The target is a nucleotidyltransferase domain-containing protein from Bacteroidia.

Target sequence: MTKRENILSLVKNRIKEIDPDSRILLFGSRARGESHPDSDWDFLILSNRTVDRDFQNRIYDTLFEAELETDEVLTGVVQNLTIWDDLKMTSFYQNVLQEGIEC

Starting minibinder: PLPGETPKEFRERIQLGILAKGAKILHGKAAVLFAGPLDKSQMNVVLAIIEQVIYLLKKYLPDVERAREITRELEELTERLEAAIRQ

Structure prediction before any mutation:
Amino acid sequence: MTKRENILSLVKNRIKEIDPDSRILLFGSRARGESHPDSDWDFLILSNRTVDRDFQNRIYDTLFEAELETDEVLTGVVQNLTIWDDLKMTSFYQNVLQEGIEC
Amino acid sequence: PLPGETPKEFRERIQLGILAKGAKILHGKAAVLFAGPLDKSQMNVVLAIIEQVIYLLKKYLPDVERAREITRELEELTERLEAAIRQ
Repeated sequence: MTKRENILSLVKNRIKEIDPDSRILLFGSRARGESHPDSDWDFLILSNRTVDRDFQNRIYDTLFEAELETDEVLTGVVQNLTIWDDLKMTSFYQNVLQEGIEC
Repeated sequence: PLPGETPKEFRERIQLGILAKGAKILHGKAAVLFAGPLDKSQMNVVLAIIEQVIYLLKKYLPDVERAREITRELEELTERLEAAIRQ
């Protein structure tokens, strides 16, 4: 497997251990193919659960542990799926729609 | 920790990694604040990323002076972004 495939698979598996119904999308320069070796891996995590601080902190800790295993910079944005659907007209939503890679 | 990594080396790698994240956001996200009109979704994404880094700084580096400095700057940036979102 390529490094990209390994990173995406690792993050997907670790996040799904917390929330099996989540959707995980890569966005940003790694998704656009404009990355450098030191570029961040930016993830959008969409969940049906209430996105409270405890849930967010579990996601943040999980991504940090994955960073320590891979020596990559892994960033997560956690969003409720219903709220995400309401954001269809925003530039960020359209960027993810066009350039995002579902893990 | 990596194979062969001592506890000291592991802590240093954690420290350098989190500090680098904070510095990177301050450099890039400050420029975003002054780059012209952003919609609320872009500002909220930046806020979410800042909150993640502040969480890590406070949890893993509570007694590191440089981490406290970066945290203060990130909190100030948060306030500016929140004000911009309100208007």

Every structure and effect reported here comes from computational prediction, not from measurement.

## Mutant 1: E51D

The E51D variant is predicted to form a tighter complex with the target than the starting design does. In binder helix 2, E51 only grazes target Y60, whereas D51 packs against that ring, hydrogen-bonds to it and forms a salt bridge with target R53. The charge is the same, so the shorter side chain probably places its carboxylate better. This mutant becomes the incumbent.

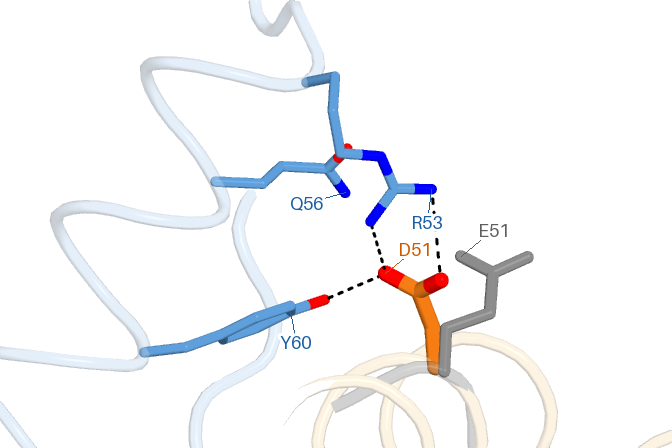
E51D, with the old side chain in gray, the new one in orange, and target R53, Q56 and Y60 in blue. In every panel, a dashed line is a polar contact in that particular model; the description keeps to bonds found in a majority of the models.

## Mutant 2: Y55F

The modelled interaction of the Y55F variant loses strength against the incumbent. Either ring at this helix 2 position lies against target N57, Y60 and D61, but phenylalanine lacks the hydroxyl that hydrogen-bonds to D61. That bond likely matters more than the packing binder K59 gains on D61. Y55 stays.

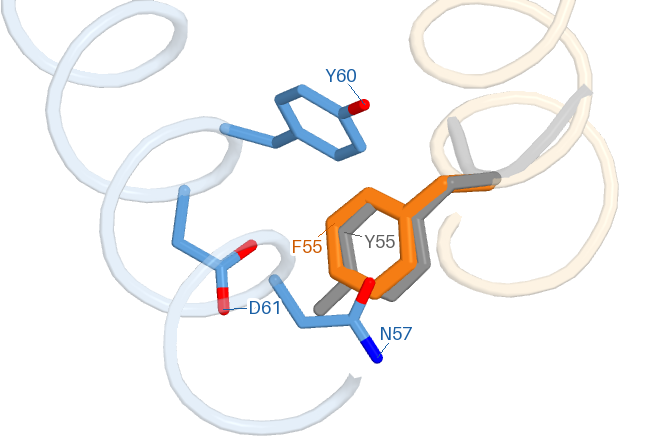
Y55F beside target N57, Y60 and D61.

## Mutant 3: L33F

As a result of L33F, predicted affinity toward the target drops. L33, in helix 1, rests against target D42 and makes a backbone hydrogen bond to target R32, while F33 holds no stable contact. Binder K29 also loses its salt bridges to target D40 and D42. The bulkier ring may fit poorly and unsettle this stretch of helix, and it is not kept.

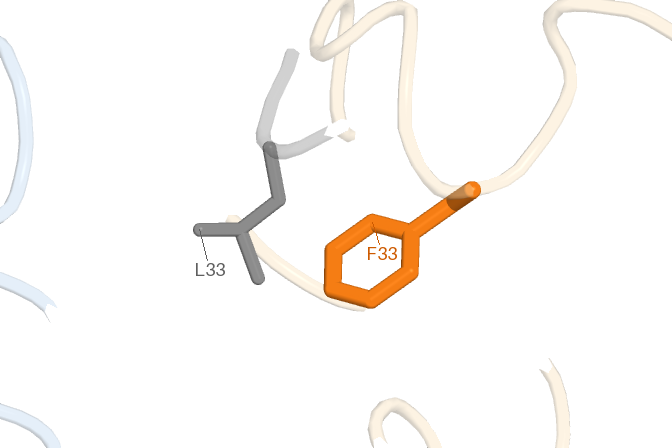
L33F, with the old binder overlaid on the new pose and no target residue near enough to draw.

## Mutant 4: K21R

Once K21R is introduced, the design is expected to become a tighter binder. This helix 1 position keeps its salt bridge to target E67 and adds packing against target V73, plausibly through arginine's longer reach and flat guanidinium group. Binder F10 and I14 now meet target D71, and binder Q15 meets target F64. The gain comes despite the loss of binder K29's salt bridges and binder R13's hydrogen bond to the target L68 backbone. The incumbent is now E51D+K21R.

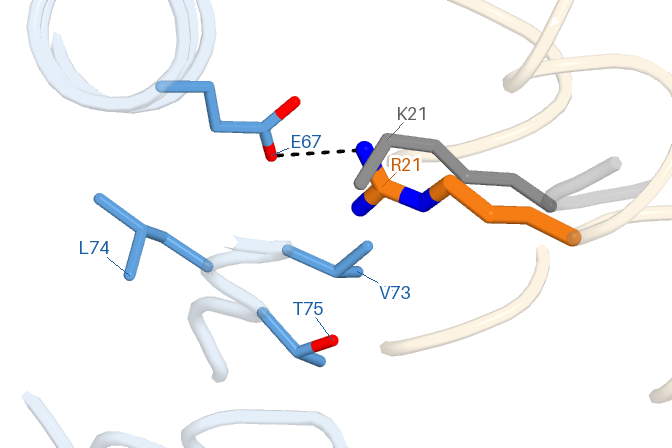
K21R among target E67, V73, L74 and T75.

## Mutant 5: Y60H

The Y60H variant's predicted engagement with the target remains about steady. The binder's own Y60, in helix 2, leans on target F64, and histidine does the same, so a smaller ring seems sufficient. The packing just gained by binder F10, I14 and Q15 disappears at no clear cost. The incumbent stands.

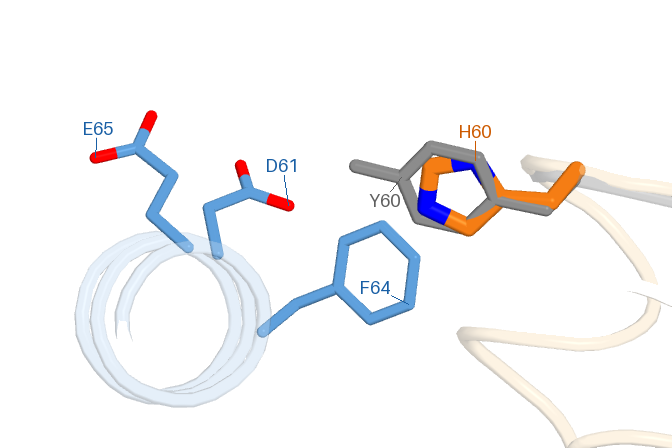
Binder substitution Y60H near target D61, F64 and E65.

## Mutant 6: K59R

Here is what K59R does to this binder: it leaves computed affinity essentially unchanged. Lysine and arginine each reach from helix 2 to form a salt bridge with target D61, suggesting that either cation serves. An added hydrogen bond from binder Y60 to target D61 brings no evident benefit, and K59 is retained.

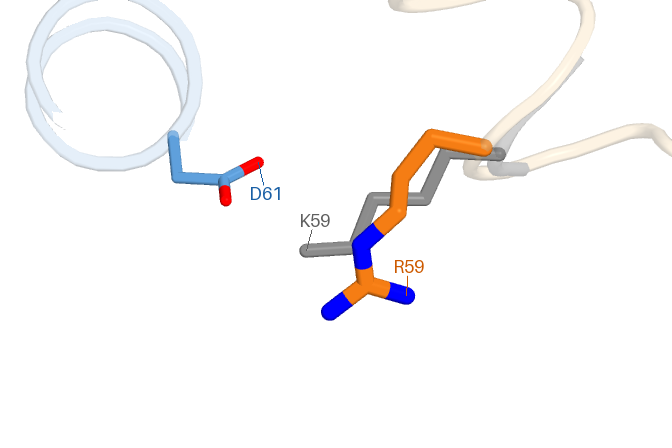
K59R opposite target D61.

## Mutant 7: P1K

The modelled complex with the P1K variant is about as tight as the incumbent's. Proline at the binder's N-terminus only brushes target D71, and lysine makes a backbone hydrogen bond to it without forming a salt bridge. Chain ends tend to be mobile, which may limit the value of such a bond. P1K is not carried forward.

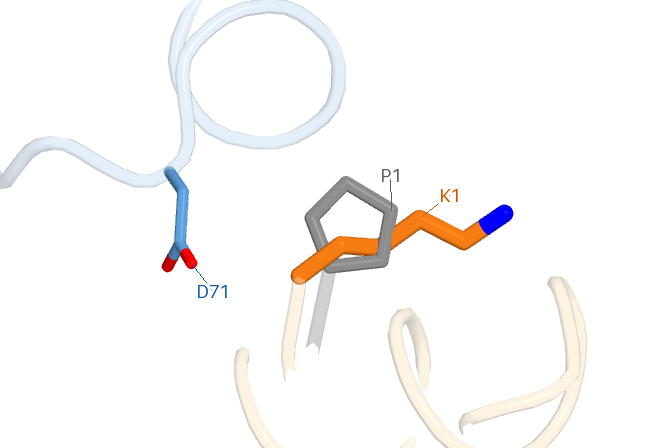
P1K next to target D71.

## Mutant 8: R21M

The interaction made by the R21M variant is predicted to lose strength against the incumbent. Methionine preserves the helix 1 packing on target V73 but cannot form the salt bridge to target E67. Binder R13 and K24 gain hydrogen bonds to the target backbone, while binder F10, I14 and Q15 lose packing. Y60H sheds that same packing harmlessly, so the missing charge is the likelier cause. R21 stays.

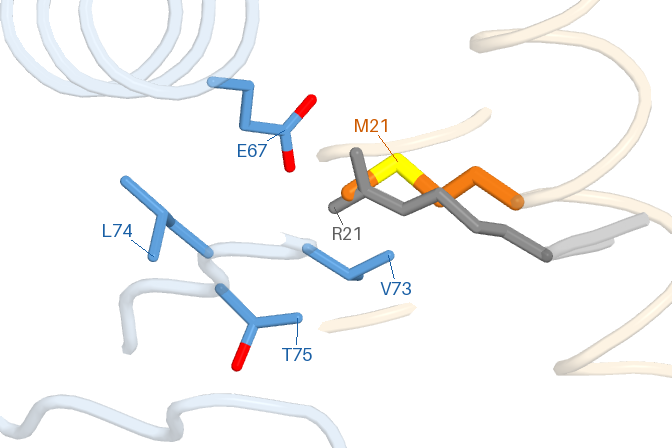
R21M with target E67, V73, L74 and T75.

## Mutant 9: Q52A

As a result of Q52A, computed affinity falls. From helix 2, Q52 packs against target Y60 and T75 and hydrogen-bonds to the backbone of target L74 and G76. Alanine keeps only the Y60 contact. Some contacts around helix 1 rearrange too, but the simplest reading is that the target strand needs an amide partner for its exposed backbone. The incumbent keeps Q52.

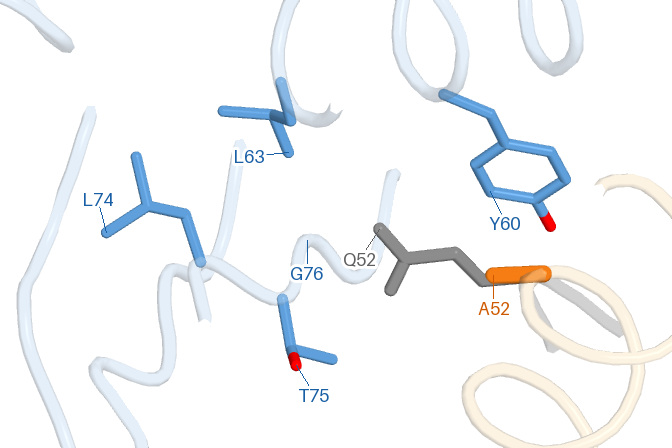
Q52A amid target Y60, L63, L74, T75 and G76.

## Mutant 10: F10W

Once F10W is introduced, predicted binding becomes neither clearly tighter nor weaker. F10, in helix 1, touches target L68 and D71, while tryptophan touches only L68. Binder I14 and Q15 also lose their respective contacts with target D71 and F64. This edge of the interface appears to contribute little, and F10W is set aside.

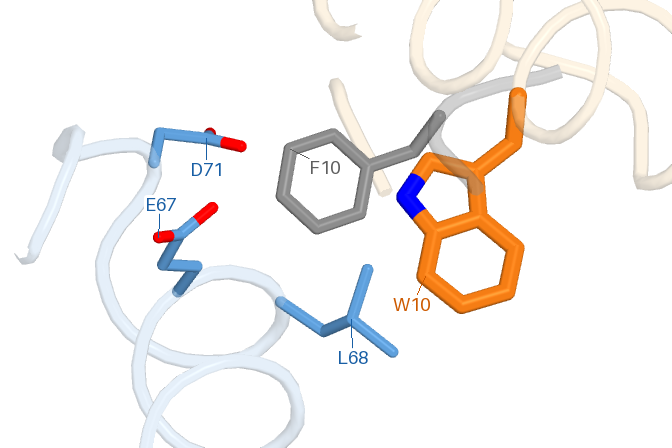
F10W near target E67, L68 and D71.

## Mutant 11: I49N

The I49N variant's engagement with the target is predicted to intensify. Both side chains sit on helix 2 against target T75, so the local contacts do not explain the gain. The pose shifts, however: binder Q15 and I18 pick up target L68, and I18 also meets target E67. Binder F10 leaves target L68 and D71, and binder R13 loses a salt bridge to D71. The benefit may lie in this reseating of helix 1. The incumbent becomes E51D+K21R+I49N.

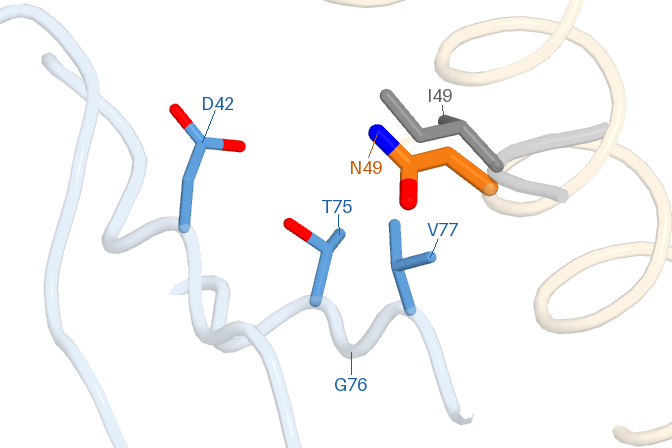
I49N alongside target D42, T75, G76 and V77.

## Mutant 12: Y55K

Here is what Y55K does to this binder: it lowers predicted affinity sharply. Y55 lays its ring against N57, Y60 and D61 on a target helix and hydrogen-bonds to D61. The lysine variant cannot be placed reliably on the target, so its contacts are unknown. A flexible cation apparently cannot replace the aromatic surface, even with an acid nearby. Y55 is retained.

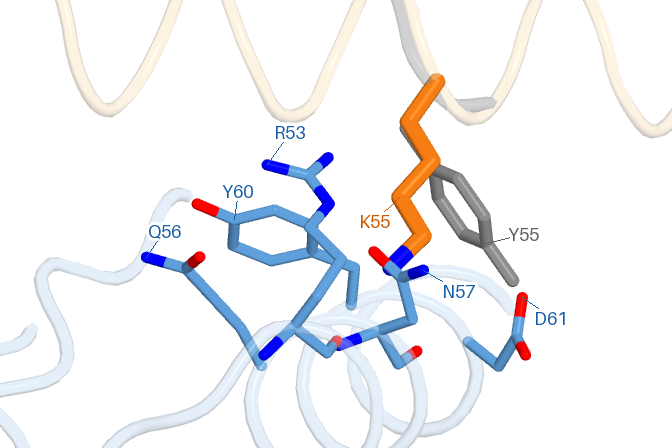
Y55K overlaid on the incumbent's pose, with target R53, Q56, N57, Y60 and D61.

## Mutant 13: Q15V

The Q15V variant is expected to bind the target about as tightly as the incumbent. Q15, in helix 1, spans target F64 and L68, while the shorter valine reaches only F64. Binder L19 also loses its contact with F64. Other binder residues still cover this hydrophobic patch, which may cushion the change. The incumbent is unchanged.

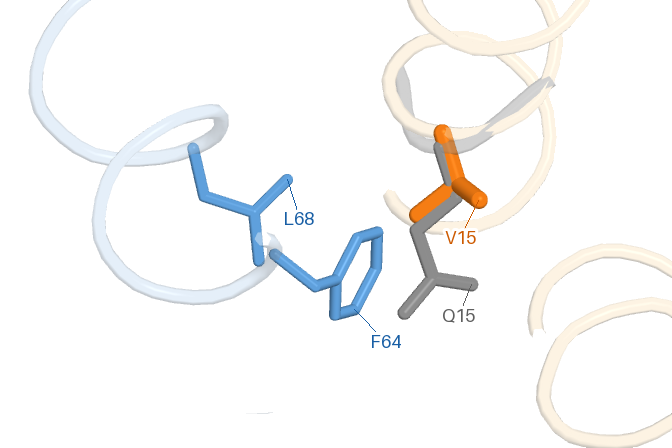
Q15V facing target F64 and L68.

## Mutant 14: V45T

The computed interaction of the V45T variant roughly keeps the incumbent's strength. Valine and threonine have nearly the same branched shape, and both nestle against target F27 and F92 from helix 2. Preserving that shape seems enough for this aromatic patch to tolerate a hydroxyl. V45 stays.

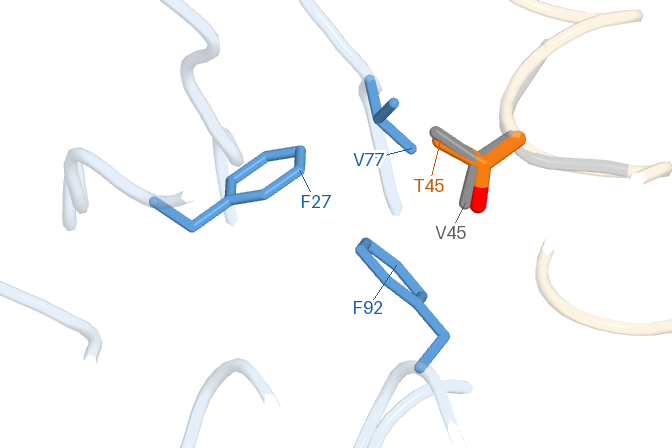
V45T beside target F27, V77 and F92.

## Mutant 15: D39L

As a result of D39L, predicted affinity is neither appreciably gained nor lost. D39, in a binder loop, hydrogen-bonds to target S91, which leucine hardly reaches. The bond appears dispensable, perhaps because water competes for polar groups at the rim of an interface. The substitution is not adopted.

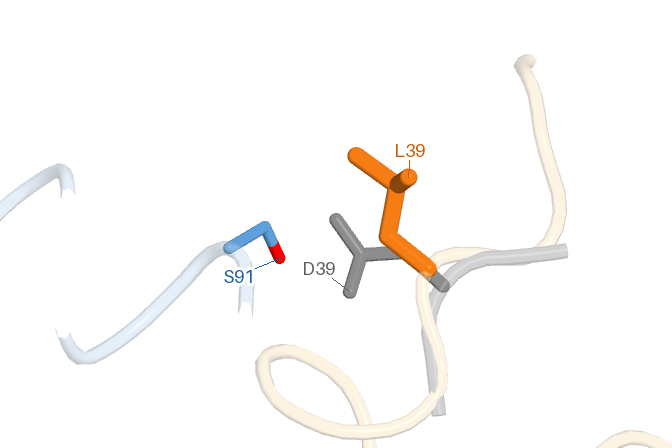
D39L next to target S91.

## Mutant 16: N49M

Once N49M is introduced, the design is modelled as neither a tighter nor a weaker binder. Asparagine contacts target T75, while methionine extends from helix 2 to target F27, D42 and V77 as well. Binder Q42 gains target F92, and binder I18 trades target L68 for D71. The contacts do not explain why this broader packing brings no clear gain. N49 remains.

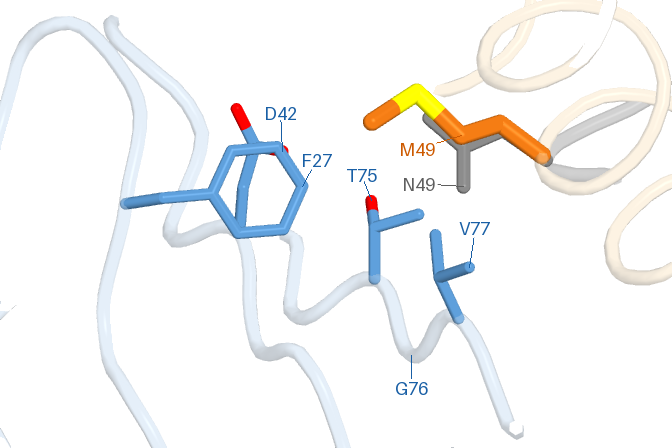
N49M among target F27, D42, T75, G76 and V77.

## Mutant 17: G22A

The G22A variant's engagement with the target is predicted to hold steady. G22, in helix 1, scarcely meets target V73, and alanine's methyl group settles against it. There is evidently room for the methyl, but it may bury too little surface to matter. G22A is not carried forward.

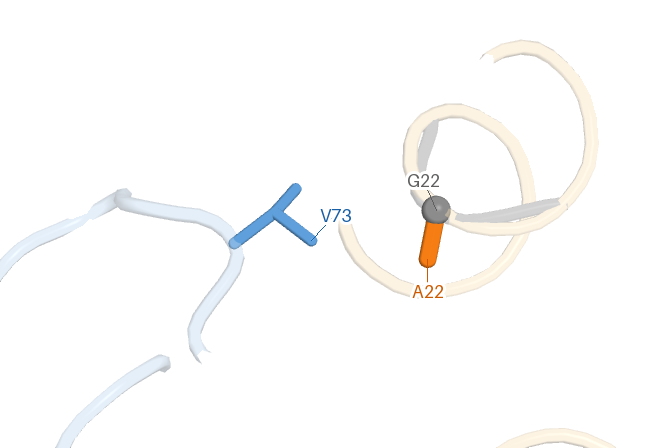
G22A opposite target V73.

## The final design and what the target favors

The best design overall is E51D+K21R+I49N, with a confidently modelled interface and far stronger predicted binding than the start.

Final sequence: PLPGETPKEFRERIQLGILARGAKILHGKAAVLFAGPLDKSQMNVVLANIDQVIYLLKKYLPDVERAREITRELEELTERLEAAIRQ

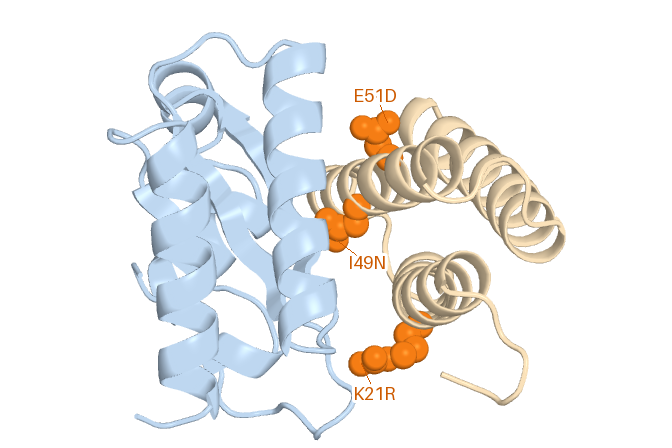
The final complex, with the target in pale blue, the binder in pale orange and the side chains that differ from the start as orange spheres.

On binder helix 2, the predictions favor precisely placed polar groups backed by packing. Position 55 does best with tyrosine, whose ring covers the target helix while its hydroxyl bonds to target D61. Position 52 favors glutamine, which reaches the backbone of target L74 and G76, and position 51 favors aspartate over glutamate for pairing with target R53 and Y60. At position 49, asparagine outperforms isoleucine and methionine does about as well as asparagine, so polarity alone is unlikely to be the reason. Avoiding isoleucine's beta branch may be what counts.

On helix 1, the predictions favor arginine at position 21, lying over target V73 beside acidic partners. Its salt bridge goes to target E67 when first introduced and to target D71 in the final pose. Binder Q15, I18, L19, L56 and Y60 together cover the hydrophobic patch at target F64 and L68.

The changes to avoid are removing the hydroxyl or especially the ring at binder position 55, truncating Q52, replacing the cation at 21 with methionine, and putting phenylalanine at 33. Binder positions 1, 10, 15, 22, 39, 45, 59 and 60 tolerate the substitution tried at each, and extra contacts alone do not reliably raise predicted affinity.